# Nanobody mutations against a NIPSNAP domain-containing protein

The target was a NIPSNAP domain-containing protein from Lophotrochozoa, possibly a single domain of it.

Target sequence: MLRSRRNQILMSFNFWPQIQPRSGSNIYELRSYTLRPGTLYEWGNCWAKAIKFRQTNNEPVAGFFTQIGHLYCVEHMWGYKDLQTRKETREAAWSRPGWDECVSNTVALTRHMHSSILIPTPFSPLQ

Starting nanobody, numbered sequentially: DVQLVESGGGLVQPGGSLRLSCAASESISKREAMAWYRQGPGEQRELVAVIITEEIAAYADSVKGRFTISRDNAKNMVYLLMSNLRPEDTAVYYCNRENKDPWGQGTQVTVSS

Here is the predicted structure of the unmutated complex.
Amino acid sequence: MLRSRRNQILMSFNFWPQIQPRSGSNIYELRSYTLRPGTLYEWGNCWAKAIKFRQTNNEPVAGFFTQIGHLYCVEHMWGYKDLQTRKETREAAWSRPGWDECVSNTVALTRHMHSSILIPTPFSPLQ
Amino acid sequence: DVQLVESGGGLVQPGGSLRLSCAASESISKREAMAWYRQGPGEQRELVAVIITEEIAAYADSVKGRFTISRDNAKNMVYLLMSNLRPEDTAVYYCNRENKDPWGQGTQVTVSS
């Protein structure tokens, strides 16, 4: 089941690549995180470094957050040719020195993580 | 209580620029995110930009590429540089610490030809 979202303004991070249309038969992954209160500063510092480990296959699509009261929810969208490419890309990242630390540090700052694989509709600018 | 005083608003033509300032009455932790919000006539207050660290920020889609938030922790200041202003940017602008009470009086920005 896809995670429900309110129609709130999404905030785009300055360190994330600008969203670009894509063509082909790509699949996408939406990863959602609810941050612990007061951790946005540490999360931002961690992820600004961490994204450098995840650019080998043009996989970063977008990074956003929203604010609901005092809570921050962060969403990352990733793009891959197919599920095999996703597996290989993620396994390659885990083999790089430093990625384990980035993941460990960010997990400690989150309450909940969720991942969904998305297939574009015919009208999506992301194909 | 930390008091936040917004300034720098005014009347500007479309395509113009303004720099908003937010002065805090007390030191604010560098670990606390600071933000600019705006409220148009008859509208709810909405988040416009957040400065998470001195270099890491996030922006609403409607202002991305036109607005730049920054902070100077040594001076207890937060800024919003607004470029290429549009009539829909007309609002009262507020700075705040992660959407916490109390709010300042805000500073009016009016974009009109």
């Amino acid at each position: 089941m896809l995670r429900s979202r309110r129609n709130q303004i999404l905030m785009s991070f300055n360190f994330w690549p600008q969203i670009q249309p894509r063509s082909g038969s790509n699949i996408y992954e939406l990863r959602s995180y609810t941050l612990r209160p007061g951790t946005l500063y540490e999360w931002g510092n961690c992820w600004a470094k961490a994204i450098k480990f995840r650019q080998t296959n043009n996989e970063p699509v977008a990074g956003f957050f929203t604010q609901i009261g005092h809570l921050y929810c962060v969403e990352h969208m990733w793009g891959y040719k197919d599920l095999q490419t996703r597996k290989e890309t993620r396994e390659a990242a885990w083999s790089r020195p430093g990625w384990d630390e980035c993941v460990s540090n960010t997990v400690a700052l989150t309450r909940h993580m969720h991942s969904s694989i998305l297939i574009p509709t015919p009208f999506s600018p992301l194909q | 209580d930390v008091q936040l005083v917004e300034s720098g608003g005014g009347l500007v033509q479309p395509g113009g620029s303004l720099r908003l300032s937010c002065a805090a009455s007390e030191s604010i932790s560098k670990r606390e995110a600071m933000a600019w919000y705006r409220q148009g006539p008859g509208e709810q207050r909405e988040l416009v930009a957040v400065i998470i660290t001195e270099e890491i920020a996030a922006y609403a889609d409607s202002v991305k590429g036109r607005f730049t938030i920054s902070r100077d922790n040594a001076k207890n200041m937060v800024y919003l540089l607004m470029s290429n202003l549009r009539p829909e940017d007309t609002a009262v602008y507020y700075c705040n610490r992660e959407n916490k009470d109390p709010w300042g009086q805000g500073t009016q920005v009016t974009v009109s030809s």

All structures and effects were computed by comparing predicted interfaces, and none was measured.

## Across the three binder loops

The first candidate changed binder Arg31 to His, Ile56 to Leu and Tyr59 to Ser. Its predicted affinity was severely compromised, and the start remained the template. In that template, Arg31 (CDR1) lay against target Tyr41 and formed a salt bridge with Glu42. In CDR2, Ile56 rested on target Phe15, Gly44 and Ala48, while Tyr59 paired backbones with target Ser12. No reliable pose emerged, so the damage could not be assigned to one mutation.

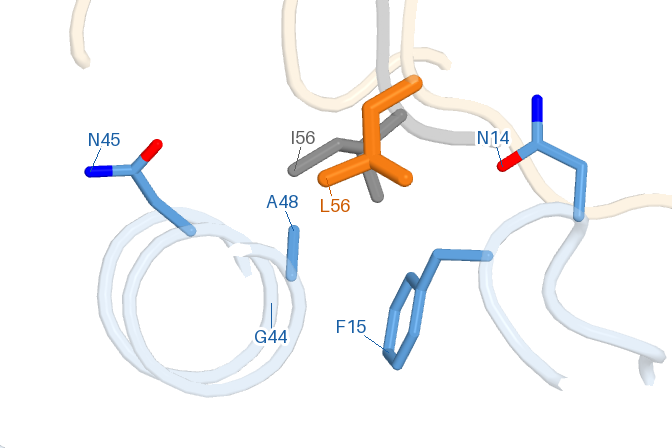
Binder Ile56 to Leu near target Phe15, Gly44 and Ala48, with the old side chain gray, the new one orange and target residues blue. In every panel, a dashed line is a polar contact in that particular model; the description keeps to bonds found in a majority of the models.

If binder Asn99 in CDR3 were changed to His, binding would probably be about the same. Asn99 had only grazed target Gln67, and histidine grazed both Gln67 and His70. Neither side chain seemed engaged enough to matter here, and the template stayed.

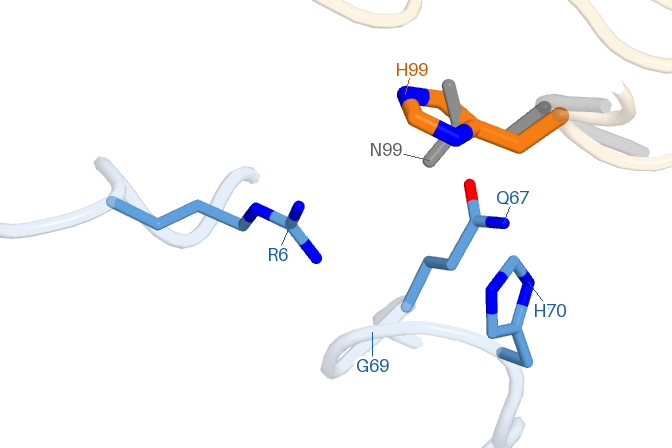
Binder Asn99 to His near target Gln67, Gly69 and His70.

For binder Glu32 to Ser with Ile56 to Val, modelled binding was essentially unaltered, and neither was kept. Glu32 in CDR1 had no stable partner, and serine just brushed target Tyr41. The shorter Val56 held target Phe15 and Ala48 but lost Gly44, while binder Ala33 gained contact with target Leu40. These small changes may have cancelled out.

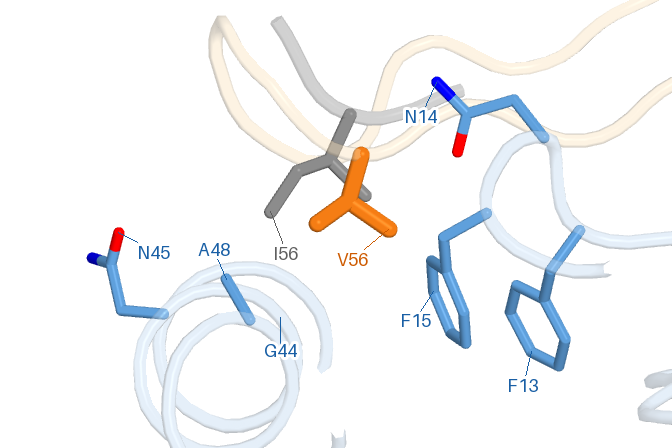
Binder Ile56 to Val near target Phe15, Gly44 and Ala48.

Binder Tyr59 to His with Glu98 to Tyr improved the predicted affinity, and this candidate became the template. His59 preserved the backbone pairing with target Ser12. In CDR3, Glu98 had touched target Tyr72 and made a backbone hydrogen bond to Gln67. Tyrosine also bonded to Gln67 and lay against both Phe65 and Tyr72, plausibly suiting that aromatic surface. Binder Ala60 gained target Met11 and binder Asn99 bonded to Gln67, though binder Ile52 and Ala58 lost target Phe13 and Phe65, respectively. Neither mutation was tested alone.

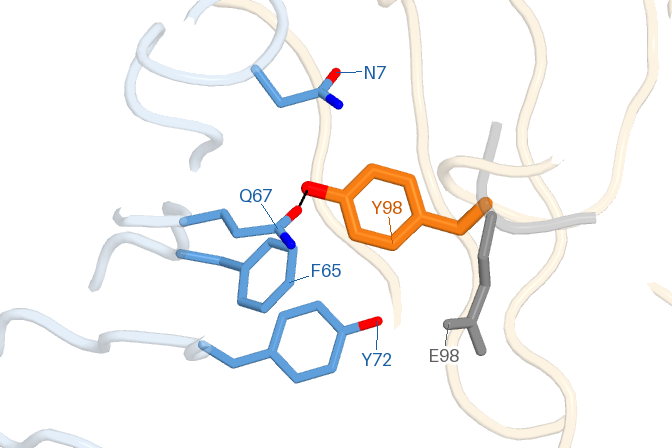
Binder Glu98 to Tyr near target Phe65, Gln67 and Tyr72, with the old binder laid onto the new pose.

## Around target Tyr41, Asn14 and Gln67

With binder Arg31 to Leu and Asn99 to Ser, binding would probably be greatly weakened, so the template stood. Arg31 had contacted target Tyr41, paired with Glu42 and hydrogen-bonded to the Gly38 backbone, while Asn99 had bonded to target Gln67. Leucine offers neither charge nor a side-chain hydrogen bond, and serine has less reach than asparagine. Either could explain why the complex could not be placed with confidence.

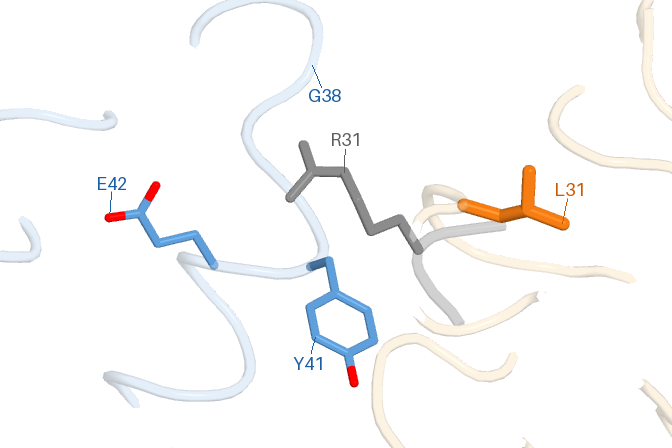
Binder Arg31 to Leu near target Gly38, Tyr41 and Glu42.

The next candidate, binder Ile52 to Met with Ala57 to Val in CDR2, showed impaired binding in the model and was dropped. Met52 traded target Leu40 for Phe13 and Tyr41. Val57 kept the backbone bonds to target Asn14 and added packing against it. Binder Ala58 and Tyr98 gained target Phe65 and Leu40, respectively. However, binder Lys30 lost target Tyr41, Ile56 lost Gly44, and His59 lost its pairing with Ser12. The extra bulk may have shifted the loop enough to outweigh the new contacts.

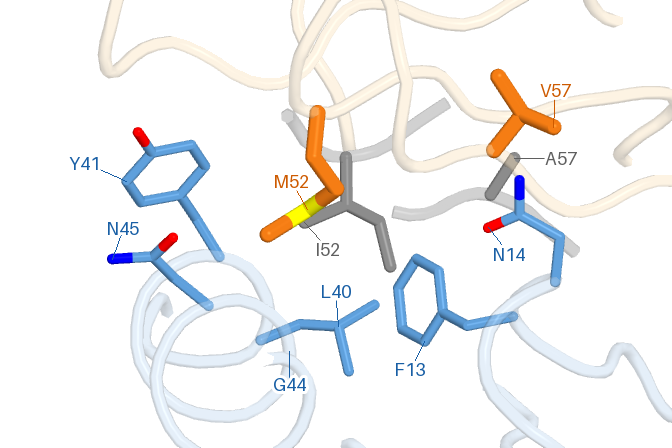
Binder Ile52 to Met and Ala57 to Val near target Phe13, Asn14, Leu40 and Tyr41.

Binder Arg31 to Asp, on its own, sharply lowered the predicted affinity and was not kept. No dependable pose remained. A long, positive side chain that had reached target Gly38, Tyr41 and Glu42 became a short, negative one. Lost reach and repulsion from Glu42 were both plausible causes.

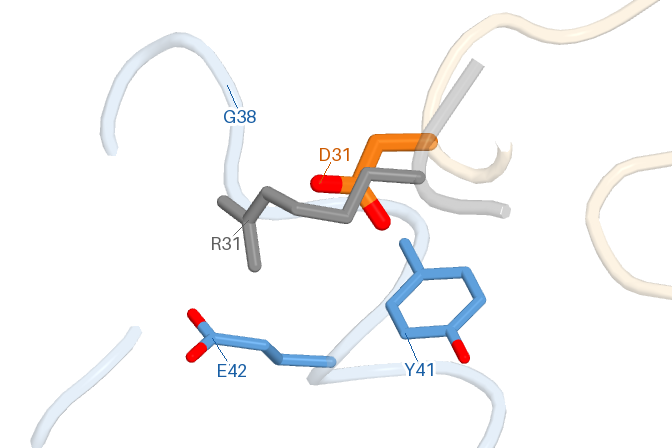
Binder Arg31 to Asp near target Gly38, Tyr41 and Glu42.

If binder Lys30 to Trp, Ile52 to Met and His59 to Val were combined, binding would probably be badly compromised. The template stayed, with Lys30 (CDR1) on target Tyr41, Ile52 on target Leu40 and His59 paired with target Ser12. Tryptophan is much bulkier than lysine, and valine branches close to the backbone, but without a credible pose neither these changes nor the methionine could be singled out.

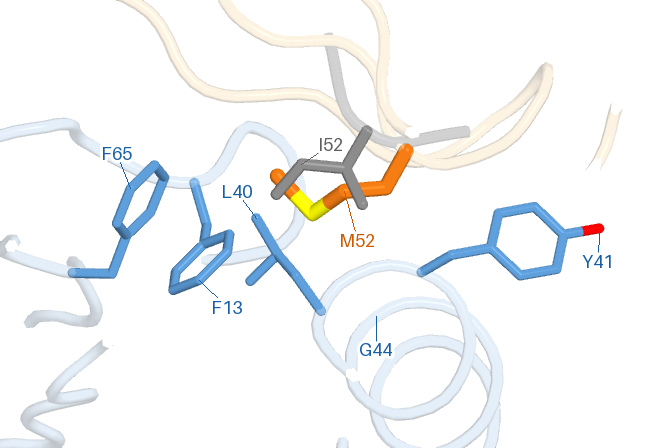
Binder Ile52 to Met near target Phe13, Leu40 and Tyr41.

For binder Ile52 to Met with Asn99 to Gly, modelled binding was heavily impaired, and both were discarded. The template's contacts at stake were with target Leu40 and Gln67, respectively, and the new pose was too uncertain to read. Glycine removes a polar side chain and loosens the backbone. Every candidate containing Met52 fared poorly, though always with other mutations present.

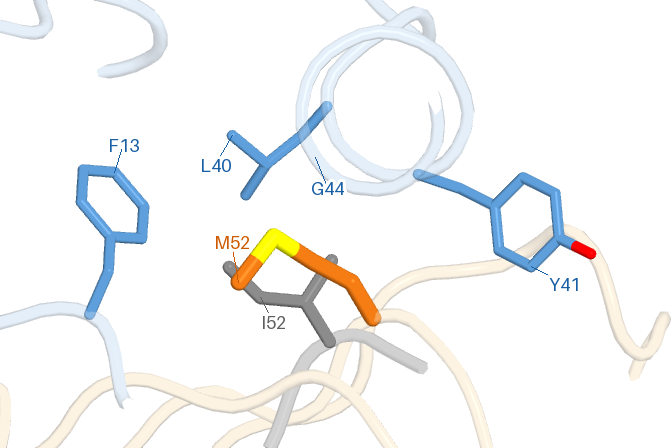
Binder Ile52 to Met near target Leu40, Tyr41 and Gly44.

The predicted affinity for binder Thr53 to Tyr with Asn99 to Leu was far below that of the template, which remained. Thr53 in CDR2 had rested on target Tyr41, where a large ring might crowd the helix. Leucine could not reproduce the side-chain hydrogen bonding available to Asn99 beside target Gln67. With no trustworthy pose, both explanations stayed tentative.

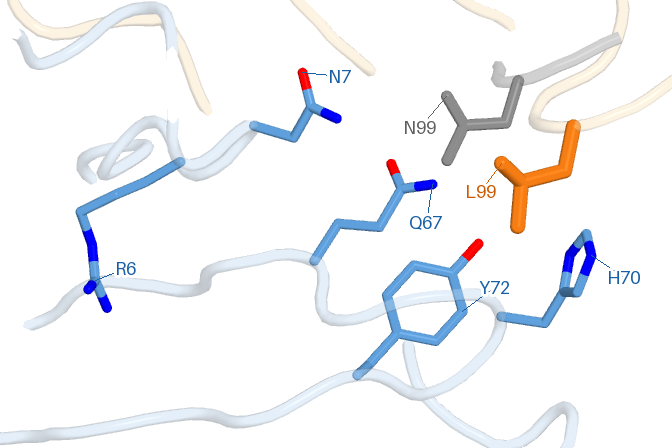
Binder Asn99 to Leu near target Gln67, His70 and Tyr72.

With binder Glu55 to Lys in CDR2 and Asp101 to Tyr in CDR3, binding would probably be weaker, and neither was carried forward. Position 55 kept its backbone bond to target Asn14 despite the charge reversal, and position 101 had no lasting contact before or after. Binder Tyr98 gained packing on target Gln67, while binder Lys30 lost target Tyr41. The contacts did not clearly explain the decline.

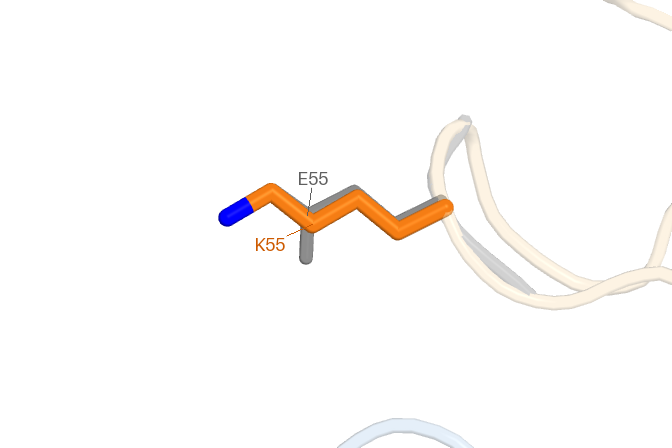
Binder Glu55 to Lys, with no target residue close enough to be drawn.

## Around target Phe65 and the backbone pairing

Binder Val50 to Leu in CDR2 improved modelled binding and gave the new template. Both side chains lay against target Phe65, but the longer leucine may have fitted this hydrophobic surface better. In the binder framework, Leu47 gained target Phe65, Asp61 paired backbones with target Leu10, and Lys64 bonded to target Ser12. These gains apparently outweighed the loss of binder Ala60 on target Met11 and of the bond from binder Asn99 to target Gln67.

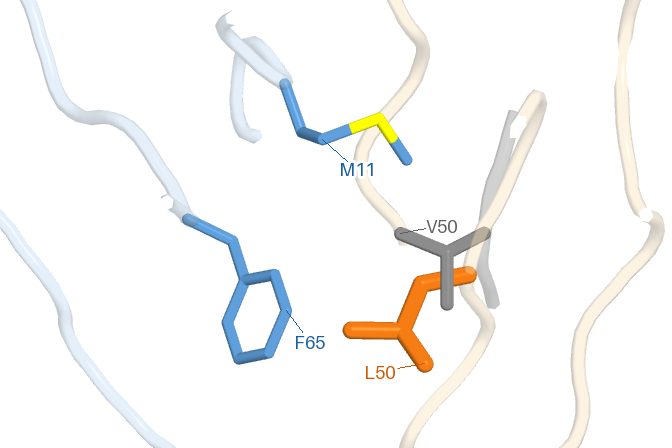
Binder Val50 to Leu near target Met11 and Phe65.

Binder Leu50 to Ile compromised the predicted affinity, so leucine stayed. Isoleucine still touched target Phe65, and binder Ala33, Leu47 and Ile52 gained contacts with target Leu40, Gln67 and Phe13, respectively. Yet binder Arg31 lost its salt bridge to target Glu42, and the backbone pairings with target Ser12 and Leu10 both disappeared. Branching next to the backbone, as in valine, may have seated the binder less well.

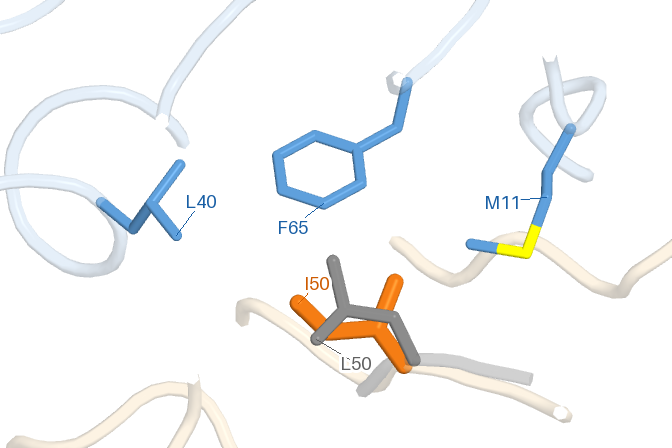
Binder Leu50 to Ile near target Met11, Leu40 and Phe65.

If binder Arg31 to Glu and Ala57 to Thr were made together, binding would probably be reduced, and the template was retained. Glu31 still lay on target Tyr41 but lost the salt bridge, bringing a like charge near target Glu42. Thr57 kept the backbone bonds to target Asn14 and added another hydrogen bond to it. The charge reversal seemed the likelier cause, given the earlier Asp31 result.

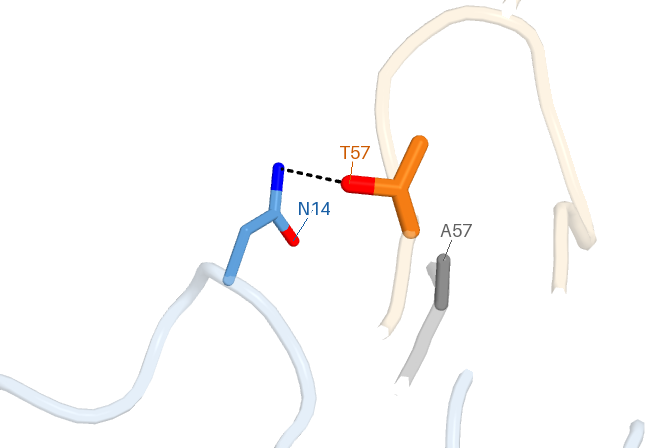
Binder Ala57 to Thr beside target Asn14.

For binder Leu50 to Gly with Thr53 to Ala, modelled binding fell steeply, and both were rejected. These mutations trimmed away side chains that had rested on target Phe65 and Tyr41, respectively. No convincing pose was found, consistent with a loss of packing at either site or both.

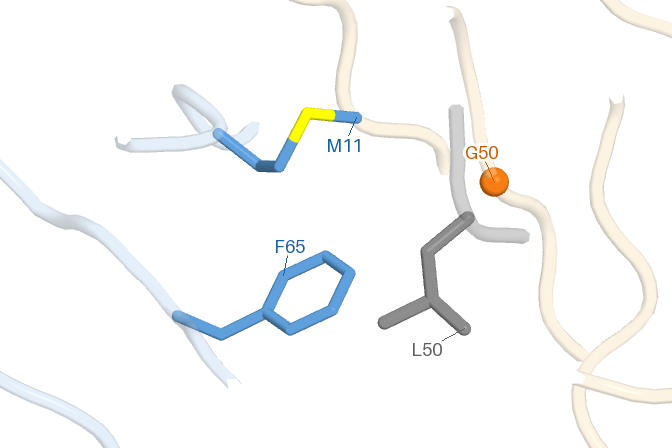
Binder Leu50 to Gly near target Met11 and Phe65.

Binder Glu55 to Asp, Ala57 to Thr and Tyr98 to Glu together improved the predicted affinity, and all three entered the template. Asp55 kept the backbone bond to target Asn14, and Thr57 again added a hydrogen bond to that residue. The restored Glu98 gave up packing on target Phe65 and Tyr72 but hydrogen-bonded to Tyr72, with a backbone bond to Gln67.

Elsewhere, binder Leu50 moved from target Phe65 to Leu40, Tyr37 bonded to target Gln67, and Ile52 regained target Phe13. Binder Leu47 and Thr53 lost target Phe65 and Tyr41, respectively. Better polar pairing may have helped, but no one mutation could take the credit.

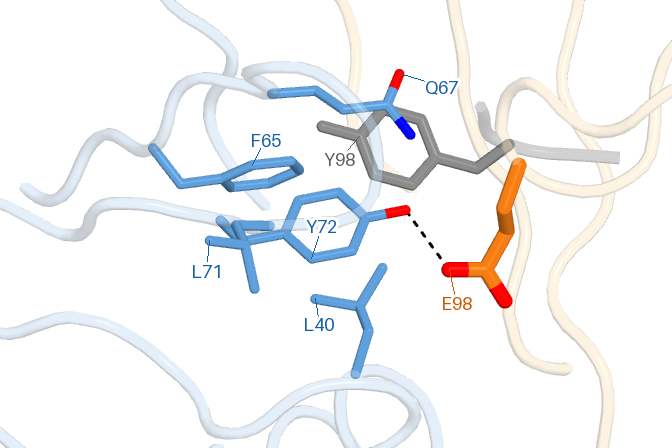
Binder Tyr98 to Glu near target Phe65, Gln67 and Tyr72.

With binder Leu50 to Arg and Asn99 to His, binding would probably be far weaker, so the template stood. Leu50 had lain against target Leu40, and Asn99 had bonded to the target Gly69 backbone. The new pose was unreliable. A charge in this hydrophobic patch seemed the likelier problem, since His99 had been tolerated earlier, though on a different template.

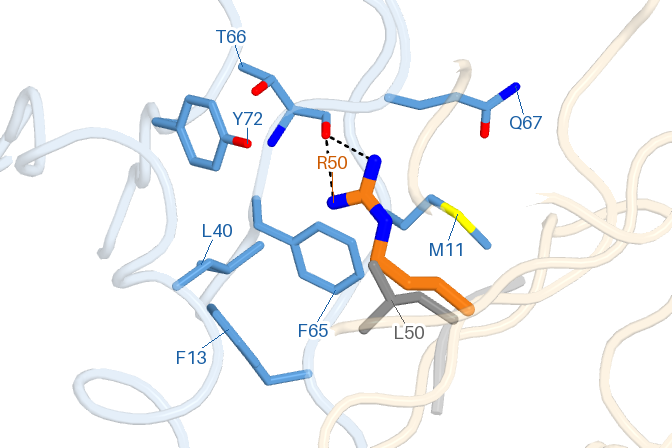
Binder Leu50 to Arg near target Met11, Leu40 and Phe65.

Binder Leu50 to Ile, repeated on this template, greatly impaired modelled binding and was dropped. Isoleucine contacted target Phe65 and Tyr72 instead of Leu40. Binder Ile56 lost target Phe13, although binder Thr53, Ala58 and Asp61 gained contacts with target Tyr41, Met11 and Ser12, respectively. The contacts did not explain the size of the drop, but side-chain shape again appeared to matter.

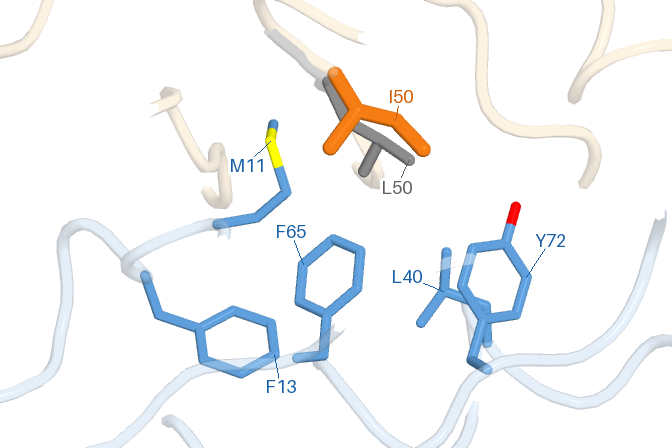
Binder Leu50 to Ile near target Leu40, Phe65 and Tyr72.

## What this target wants from a binder

The best design carried Val50 to Leu, Glu55 to Asp, Ala57 to Thr and Tyr59 to His. Its predicted binding was far better than that of the start, and its interface was modelled with confidence.

Final sequence: DVQLVESGGGLVQPGGSLRLSCAASESISKREAMAWYRQGPGEQRELVALIITEDITAHADSVKGRFTISRDNAKNMVYLLMSNLRPEDTAVYYCNRENKDPWGQGTQVTVSS

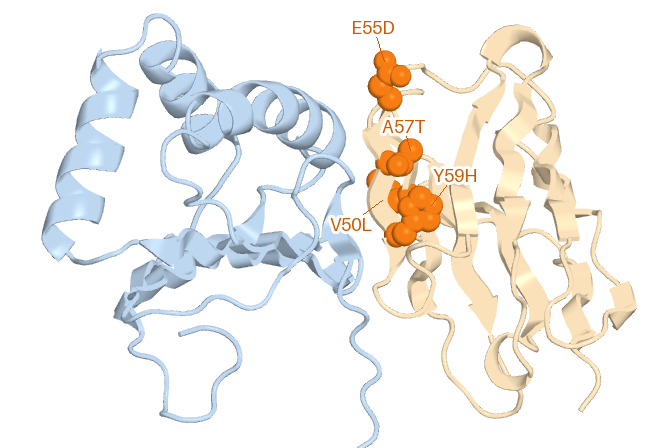
The whole final complex, with the target pale blue, the binder pale orange and side chains that differ from the start as orange spheres.

The predictions favored a hydrophobic center built from CDR2. Binder Leu50 met target Leu40, Ile52 met Phe13, Tyr41 and Gly44, Ile56 met Phe13, Phe15, Asn45 and Ala48, and Ala58 met Phe13 and Phe65. Framework Glu46 and Leu47 extended the packing to target Ile9 and Met11. The preference for leucine over valine or isoleucine at binder position 50 was supported by single mutations.

They also favored backbone pairing of binder Thr57, His59 and Asp61 with target Asn14, Ser12 and Leu10, respectively. A small hydroxyl side chain at 57 added a further bond, and Asp55 also reached Asn14 through a backbone bond. On the other side, polar binder residues suited the target: Tyr37 and Glu98 bonded to Gln67, Glu98 to Tyr72, and Asn99 to the Gly69 backbone. Tyrosine also served at 98. Arginine remained the preferred residue at binder position 31, against target Tyr41, although its salt bridge was absent from the final model.

The predictions argued most clearly against aspartate at binder position 31 and isoleucine at 50. On weaker evidence from combined mutations, they also disfavored other replacements of Arg31, glycine or arginine at 50, methionine at 52, and changes that removed the amide of Asn99 once it was hydrogen-bonded.